Interviewer: The target is RNA 2',3'-cyclic phosphodiesterase from Pseudomonadota.

Target sequence: MESKEKETVLRLFFALWPNTVERTALAAWQPPLRESCGGRAMLPDTLHTTLVFVGNVAEHRLETLRLAAQEVSGRGFGLDLTEAHYWGHNHIVYAAPQTVPVQLADLVIDLEHSLRKHRFHFEQRPYKPHVTLLRNAQWSEASLPAMRTVRWRIEDFVLVHSLSDEQGARYEVLARFPLQGGD

Starting minibinder: MTREERIAYAKELEYQFEYDDGLEDFIRHESPEFVAKLLADAREGARLLADDEGYQRFAAEVEELYNQ

Backbone model:
Amino acid sequence: MESKEKETVLRLFFALWPNTVERTALAAWQPPLRESCGGRAMLPDTLHTTLVFVGNVAEHRLETLRLAAQEVSGRGFGLDLTEAHYWGHNHIVYAAPQTVPVQLADLVIDLEHSLRKHRFHFEQRPYKPHVTLLRNAQWSEASLPAMRTVRWRIEDFVLVHSLSDEQGARYEVLARFPLQGGD
Amino acid sequence: MTREERIAYAKELEYQFEYDDGLEDFIRHESPEFVAKLLADAREGARLLADDEGYQRFAAEVEELYNQ
Repeated sequence: MESKEKETVLRLFFALWPNTVERTALAAWQPPLRESCGGRAMLPDTLHTTLVFVGNVAEHRLETLRLAAQEVSGRGFGLDLTEAHYWGHNHIVYAAPQTVPVQLADLVIDLEHSLRKHRFHFEQRPYKPHVTLLRNAQWSEASLPAMRTVRWRIEDFVLVHSLSDEQGARYEVLARFPLQGGD
Repeated sequence: MTREERIAYAKELEYQFEYDDGLEDFIRHESPEFVAKLLADAREGARLLADDEGYQRFAAEVEELYNQ
């Protein structure tokens, strides 16, 4: 007989979420990369770039998390995804920028700072923006094919709830946080 | 590999799986050999990073999913 109340926890992260045009452009990378590396193509509706992985958060702290993210300000910016790469620990192929825009790096730094100020805990390490395109992929000895640059206009960021069910990971956008008008 | 290099490897392993949110998918879909390697690497990292509560939670999740 359980004597302790179980606290509901949510698996949460902050992300950039592409619009339909950007998503379609990213999805177009998947067939030629899969020919090189095998694996499974991620559903286009799941394509995103993580800003901060927060992890398990008690449900009663969700409002504090949302308010911490609202304290972050910044201007919109462009993110150009130009390169395809392979990560060997988790067997993914991903899209990445050649250079991380300073506005993106600053957004992550500011968000991490605000979250830590509100006593959310997560690892600090160099930020490596990516969009997972294939899972269960294998290293290709040949150079990956050149891809058409995806130009992604960043006008907000989102809080995402990661769910797992019998059909795999599912993502639910819980909140959006607008950035100021860009240039 | 030096101790510092082994620690860096362990932290990169945690980062890739957490930032991609792909741990359960990996354990579900990868070969038993690759899953066993992940478990071994996570256990080694847990020994190296005994005082790192975040890493200990990551390693415990790997154990839990592996034993499902």

Designer: Every structure and binding outcome here comes from computation, not measurement.

Interviewer: What do the binder edits His29Ser and Phe34Leu do?

Designer: Predicted binding is essentially unchanged, so the starting design remains the template, the best so far. In helix 2, Ser29 trades packing against target Arg40 for a hydrogen bond to target Asn136. In helix 3, leucine rests on target His91 as phenylalanine did, though binder Glu30 loses that histidine.

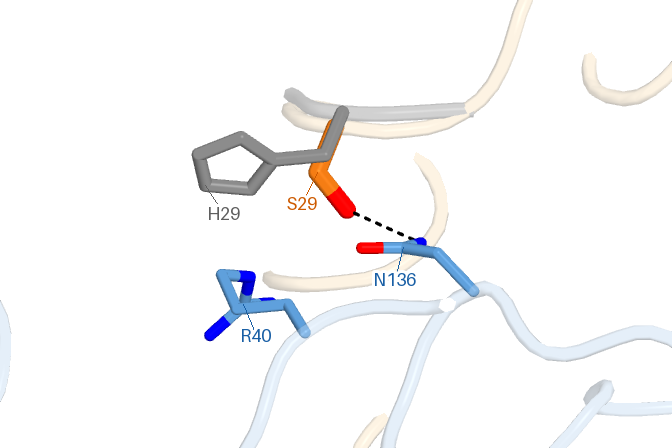
His29Ser near target Arg40 and Asn136, with the old side chain gray, the new one orange and target residues blue. The close-ups each come from a single predicted structure, whose polar contacts are dashed; the description keeps to bonds found in a majority of the models.

Interviewer: And Phe26Lys with Phe34Tyr?

Designer: Predicted affinity decreases sharply, and no reliable complex emerges. Both phenylalanines lay against target His91, with Phe26 of helix 2 also covering target Asn90. A charge and a hydroxyl may suit that patch poorly.

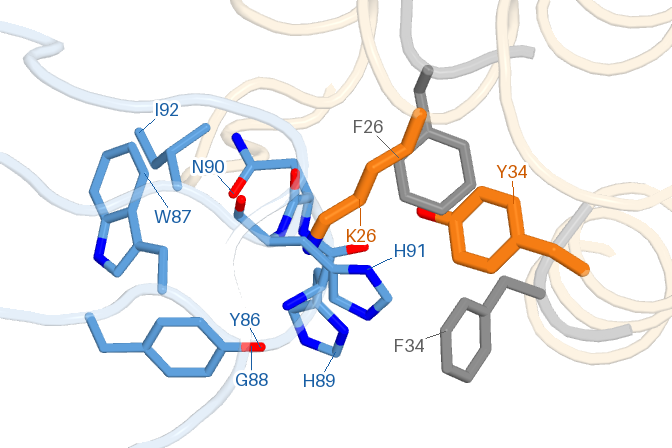
Phe26Lys and Phe34Tyr on the template's pose, with target Tyr86 through Ile92.

Interviewer: What about His29Arg and Glu61Tyr?

Designer: Predicted binding is greatly reduced, with the placement uncertain. Arginine would put a positive charge beside target Arg40, while tyrosine in helix 4 cannot keep Glu61's salt bridge to target Arg11. Either could be responsible.

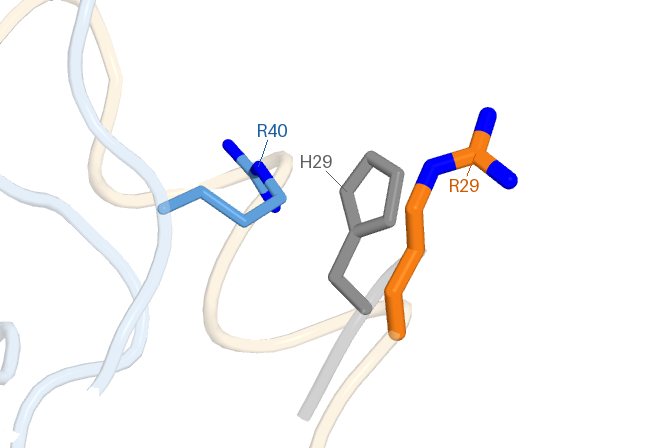
His29Arg on the template's pose, with target Arg40.

Interviewer: How does Tyr15Ile with Phe26Met fare?

Designer: There is a large decrease in predicted affinity. Tyr15, in helix 1, packed against target Trp87, Arg125 and Lys128 and hydrogen-bonded to the Lys128 backbone. Isoleucine only leans on target Pro126 and Lys128, and Met26 keeps target Asn90 but loses His91. The broad aromatic rings probably fit these surfaces better.

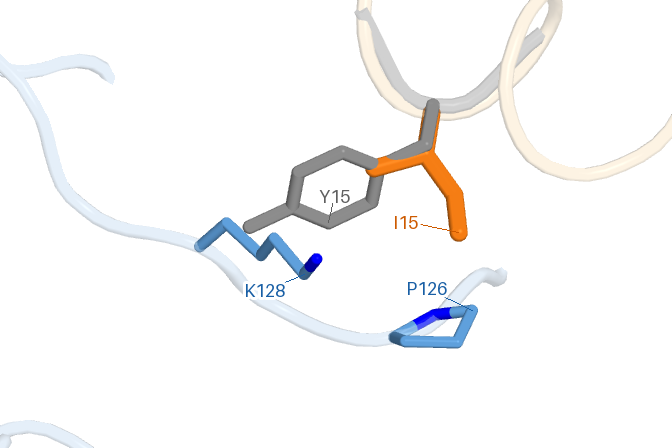
Tyr15Ile with target Pro126 and Lys128, the old binder overlaid on the new pose.

Interviewer: Suppose the edits are Gln16Glu and Glu30Val.

Designer: Predicted binding is severely reduced, and the model finds no dependable arrangement. Gln16, in helix 1, hydrogen-bonded to the backbone of target His89, and glutamate lacks its amide donor. Valine cannot reproduce the side-chain hydrogen bonding of Glu30, which reached target His91 and Asn136 from a loop.

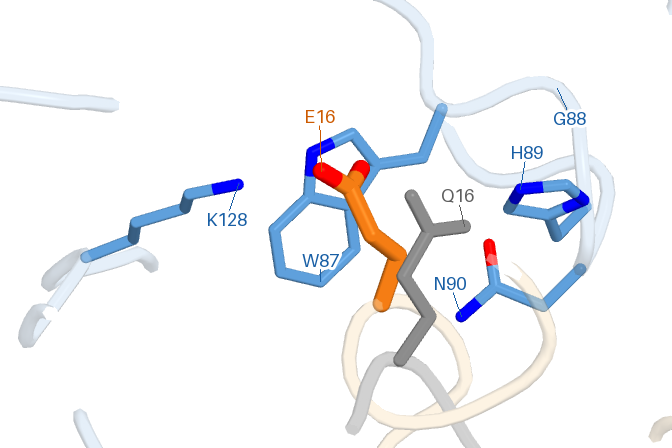
Gln16Glu on the template's pose, with target Trp87 through Asn90 and Lys128.

Interviewer: What comes of Phe26Thr and Asp52Lys?

Designer: Predicted affinity decreases steeply. Small Thr26 only grazes target Asn90 and no longer reaches His91. Lys52, in a loop, removes a like-charge pairing with target Glu123 but finds no stable partner. Lost packing, including binder Phe17 against target His89, seems to outweigh any relief.

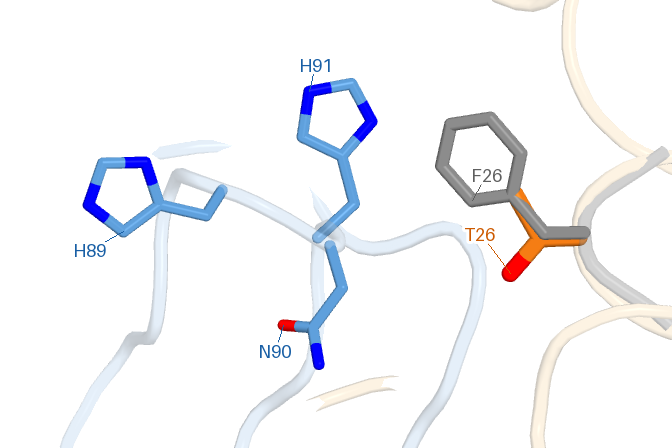
Phe26Thr with target His89, Asn90 and His91.

Interviewer: And Leu13His with Asp20Gln, both in helix 1?

Designer: Predicted binding is much reduced, with no trustworthy pose. Leu13 packed against target His89, while Asp20 hydrogen-bonded to target Thr132 and formed a salt bridge with Arg135. Neutral glutamine cannot supply that charge, although the more polar His13 could also matter.

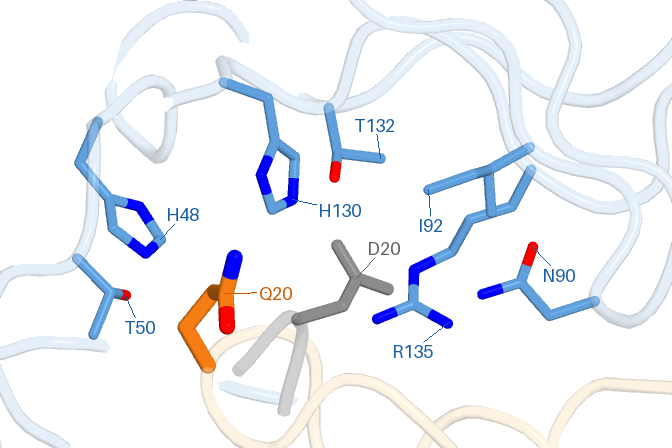
Asp20Gln among target residues including Ile92, Thr132 and Arg135.

Interviewer: What happens with Arg28Val and Glu30Asp?

Designer: Predicted affinity decreases markedly, and the docking becomes unreliable. Arg28, in helix 2, only brushed the target loop from Asp165 to Gly168. Aspartate keeps Glu30's charge but is one carbon shorter, perhaps too short to bridge target His91 and Asn136.

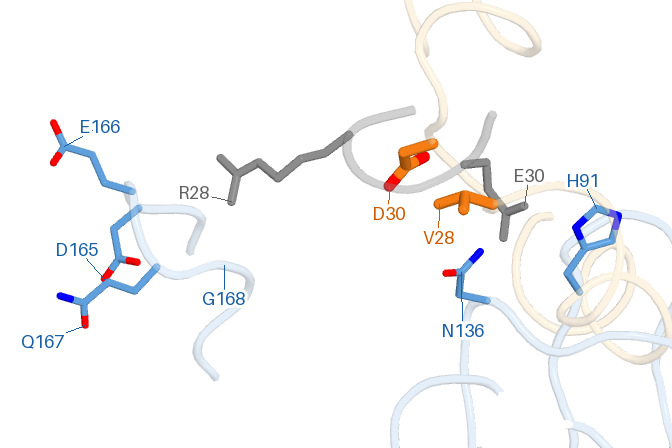
Arg28Val and Glu30Asp on the template's pose, with target His91, Asn136 and Asp165 through Gly168.

Interviewer: How about Phe17Ile with Glu24Lys?

Designer: Predicted binding is heavily reduced, leaving no credible complex. In helix 1, Phe17 lay across target His89 and Asn90, and in helix 2, Glu24 hydrogen-bonded to target Ser164. Losing the flat ring or reversing the charge might account for it.

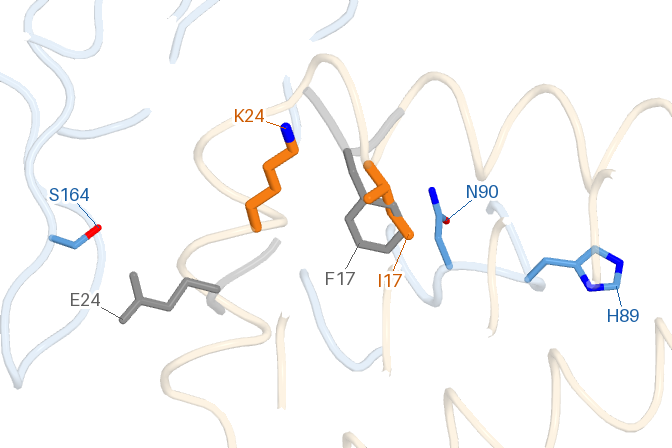
Phe17Ile and Glu24Lys with target His89, Asn90 and Ser164.

Interviewer: Where do Glu12Gln and Glu30Ser lead?

Designer: Predicted affinity decreases. Gln12, in helix 1, still touches target His89 but gives up the salt bridge to Lys128. Short Ser30 loses target His91 and hardly reaches Asn136. Binder Tyr15 and Gln16 also shed contacts, suggesting a wider loosening.

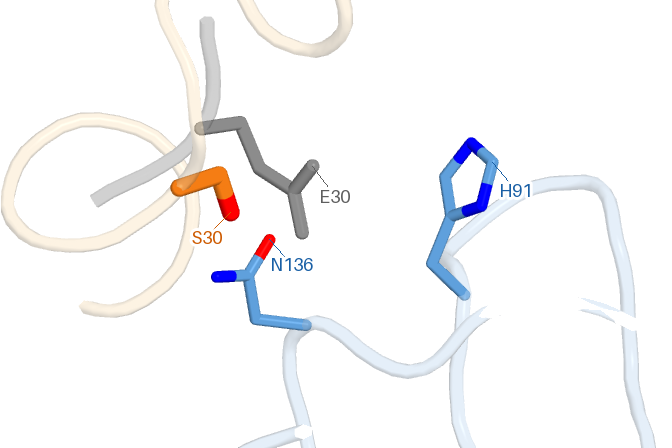
Glu30Ser with target His91 and Asn136.

Interviewer: What do Glu18Val and Tyr55Phe bring?

Designer: Predicted binding is improved, and this variant becomes the template. In helix 1, Val18 exchanges a salt bridge with target Arg125 for packing against target Phe53, a natural partner for a nonpolar side chain. Binder Asp52 picks up Arg125, which Phe55 in helix 4 also skims. The new packing plausibly helps, but neither edit appears alone.

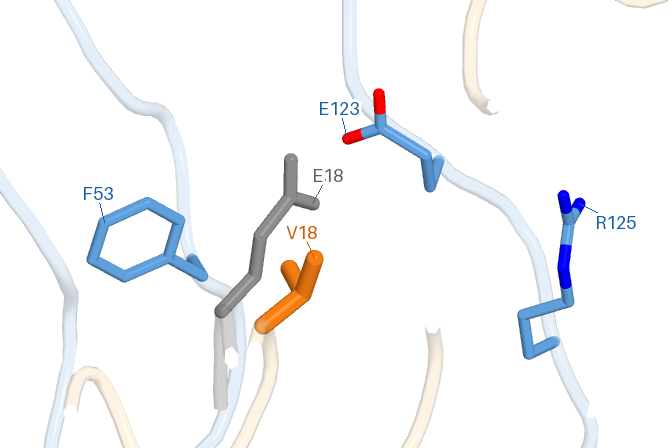
Glu18Val with target Phe53, Glu123 and Arg125.

Interviewer: On that template, what about Gln16Leu and Asp20Leu?

Designer: A steep decrease in predicted affinity follows, without a convincing pose. Leucine side chains can offer neither Gln16's hydrogen bond to target His89 nor Asp20's polar links to target Thr132 and Arg135. These positions appear to need more than nonpolar bulk.

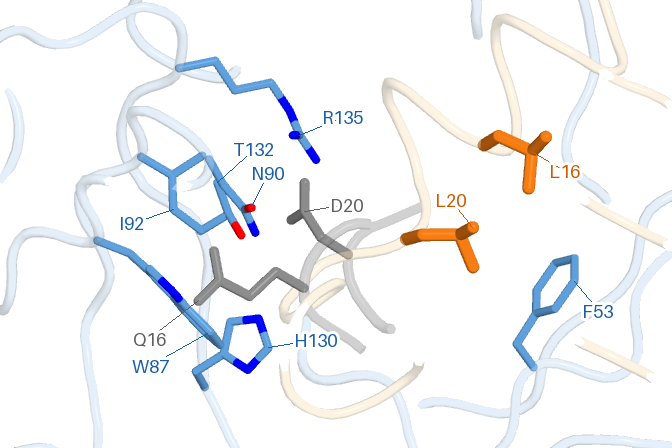
Gln16Leu and Asp20Leu among target residues including Trp87, Asn90, Thr132 and Arg135.

Interviewer: And Val35Lys with Arg47Glu, in helix 3?

Designer: Predicted affinity increases, so both edits join the template. Neither position holds a lasting target contact before or after. Elsewhere, binder His29 gains a hydrogen bond to target Arg40, and binder Arg28 loses one to the backbone of target Asp165. The contacts don't explain the gain.

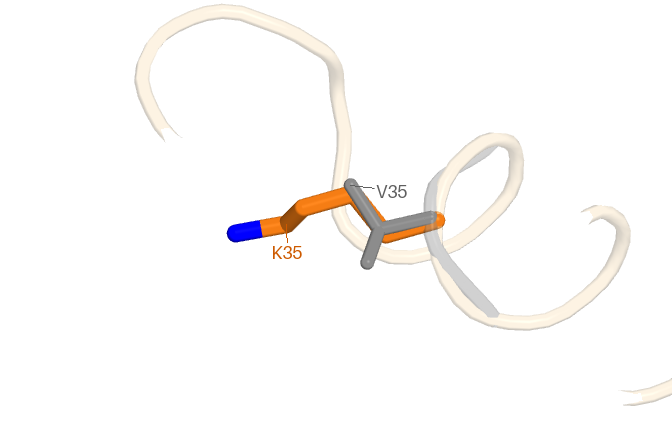
Val35Lys, with no target residue near enough to draw.

Interviewer: What is the effect of Tyr19Val and Glu30Asn?

Designer: Predicted binding is reduced. In the template, Tyr19 of helix 1 packs against target Thr50, Val52 and Phe53, with its backbone hydrogen-bonded to Thr50. Valine touches target Trp87 instead, and binder Val18 leaves target Phe53, suggesting the helix shifts. Asn30 retains only packing against target Asn136.

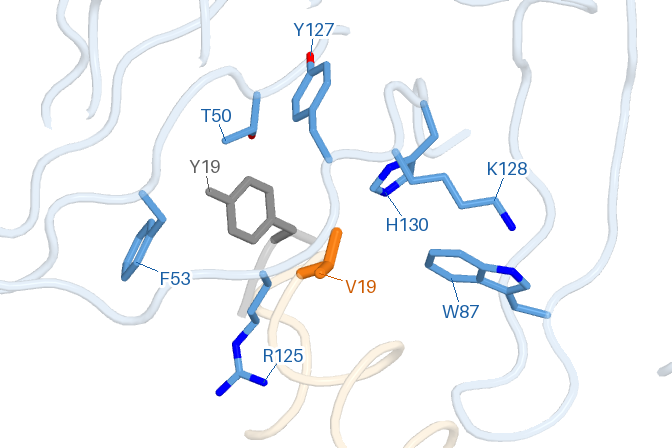
Tyr19Val among target residues including Thr50, Phe53 and Trp87.

Interviewer: How do Gln16Met and Val18Ala turn out?

Designer: Predicted affinity decreases greatly. Met16 keeps target Trp87 but loses the hydrogen bonds to His89 and Asn90, and binder Glu12, Tyr15 and Phe17 lose contacts too. Ala18 still meets target Phe53, which makes position 16 the likelier cause.

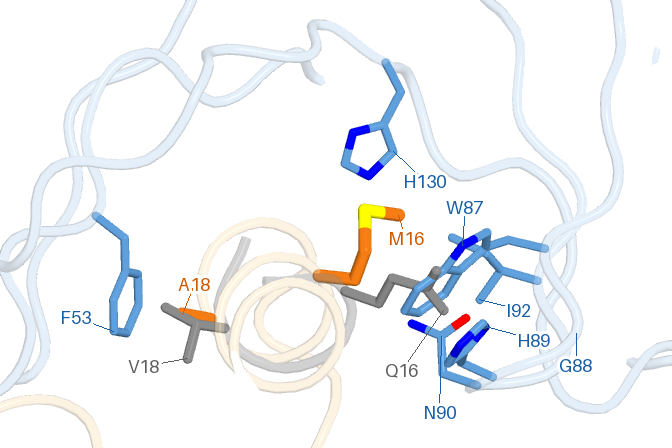
Gln16Met and Val18Ala among target residues including Phe53, Trp87, His89 and Asn90.

Interviewer: And Tyr19Leu with Phe26Lys?

Designer: Predicted binding is strongly reduced. Leu19 abandons the target's Thr50, Val52 and Phe53 for Trp87 and His130. Lys26 leaves target Asn90 and His91 and, despite a backbone hydrogen bond to Asn136, sits beside positive Arg135, which probably repels it.

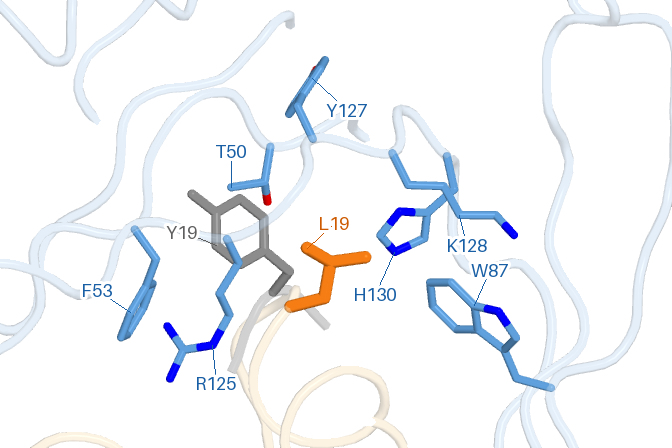
Tyr19Leu among target residues including Thr50, Phe53, Trp87 and His130.

Interviewer: Which design is best overall?

Designer: The template carrying Glu18Val, Tyr55Phe, Val35Lys and Arg47Glu. Its predicted binding is greatly improved over the start, and its modelled interface is confident.

Final sequence: MTREERIAYAKELEYQFVYDDGLEDFIRHESPEFKAKLLADAREGAELLADDEGFQRFAAEVEELYNQ

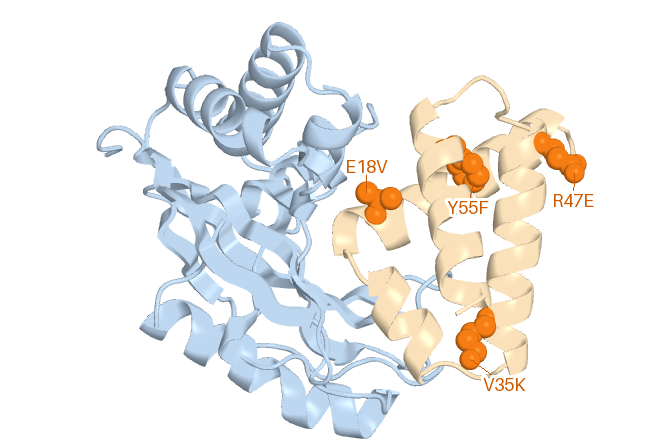
The final complex, with the target pale blue, the binder pale orange and the changed side chains as orange spheres.

Interviewer: What does this target want from a binder?

Designer: Every variant pairs two edits, so single-position preferences are inferences. The predictions favor aromatic rings on the binder: Tyr15 against target Trp87 and Lys128, Tyr19 against Thr50, Val52 and Phe53, and Phe17 and Phe26 along the His89 to His91 loop. A small nonpolar residue at binder position 18 suits target Phe53.

They also favor specific polar partners: binder Gln16 for the backbone of target His89, Asp20 for target Thr132 and Arg135, and a full-length Glu30 for target His91 and Asn136. Binder Glu12, Asp21, Asp25 and Glu61 complement the target's Lys128, Arg11 and Arg40.

The predictions argue against replacing the rings at 15, 17, 19 and 26, making 16 or 20 nonpolar, shortening 30, or placing positive charge beside the target's arginines.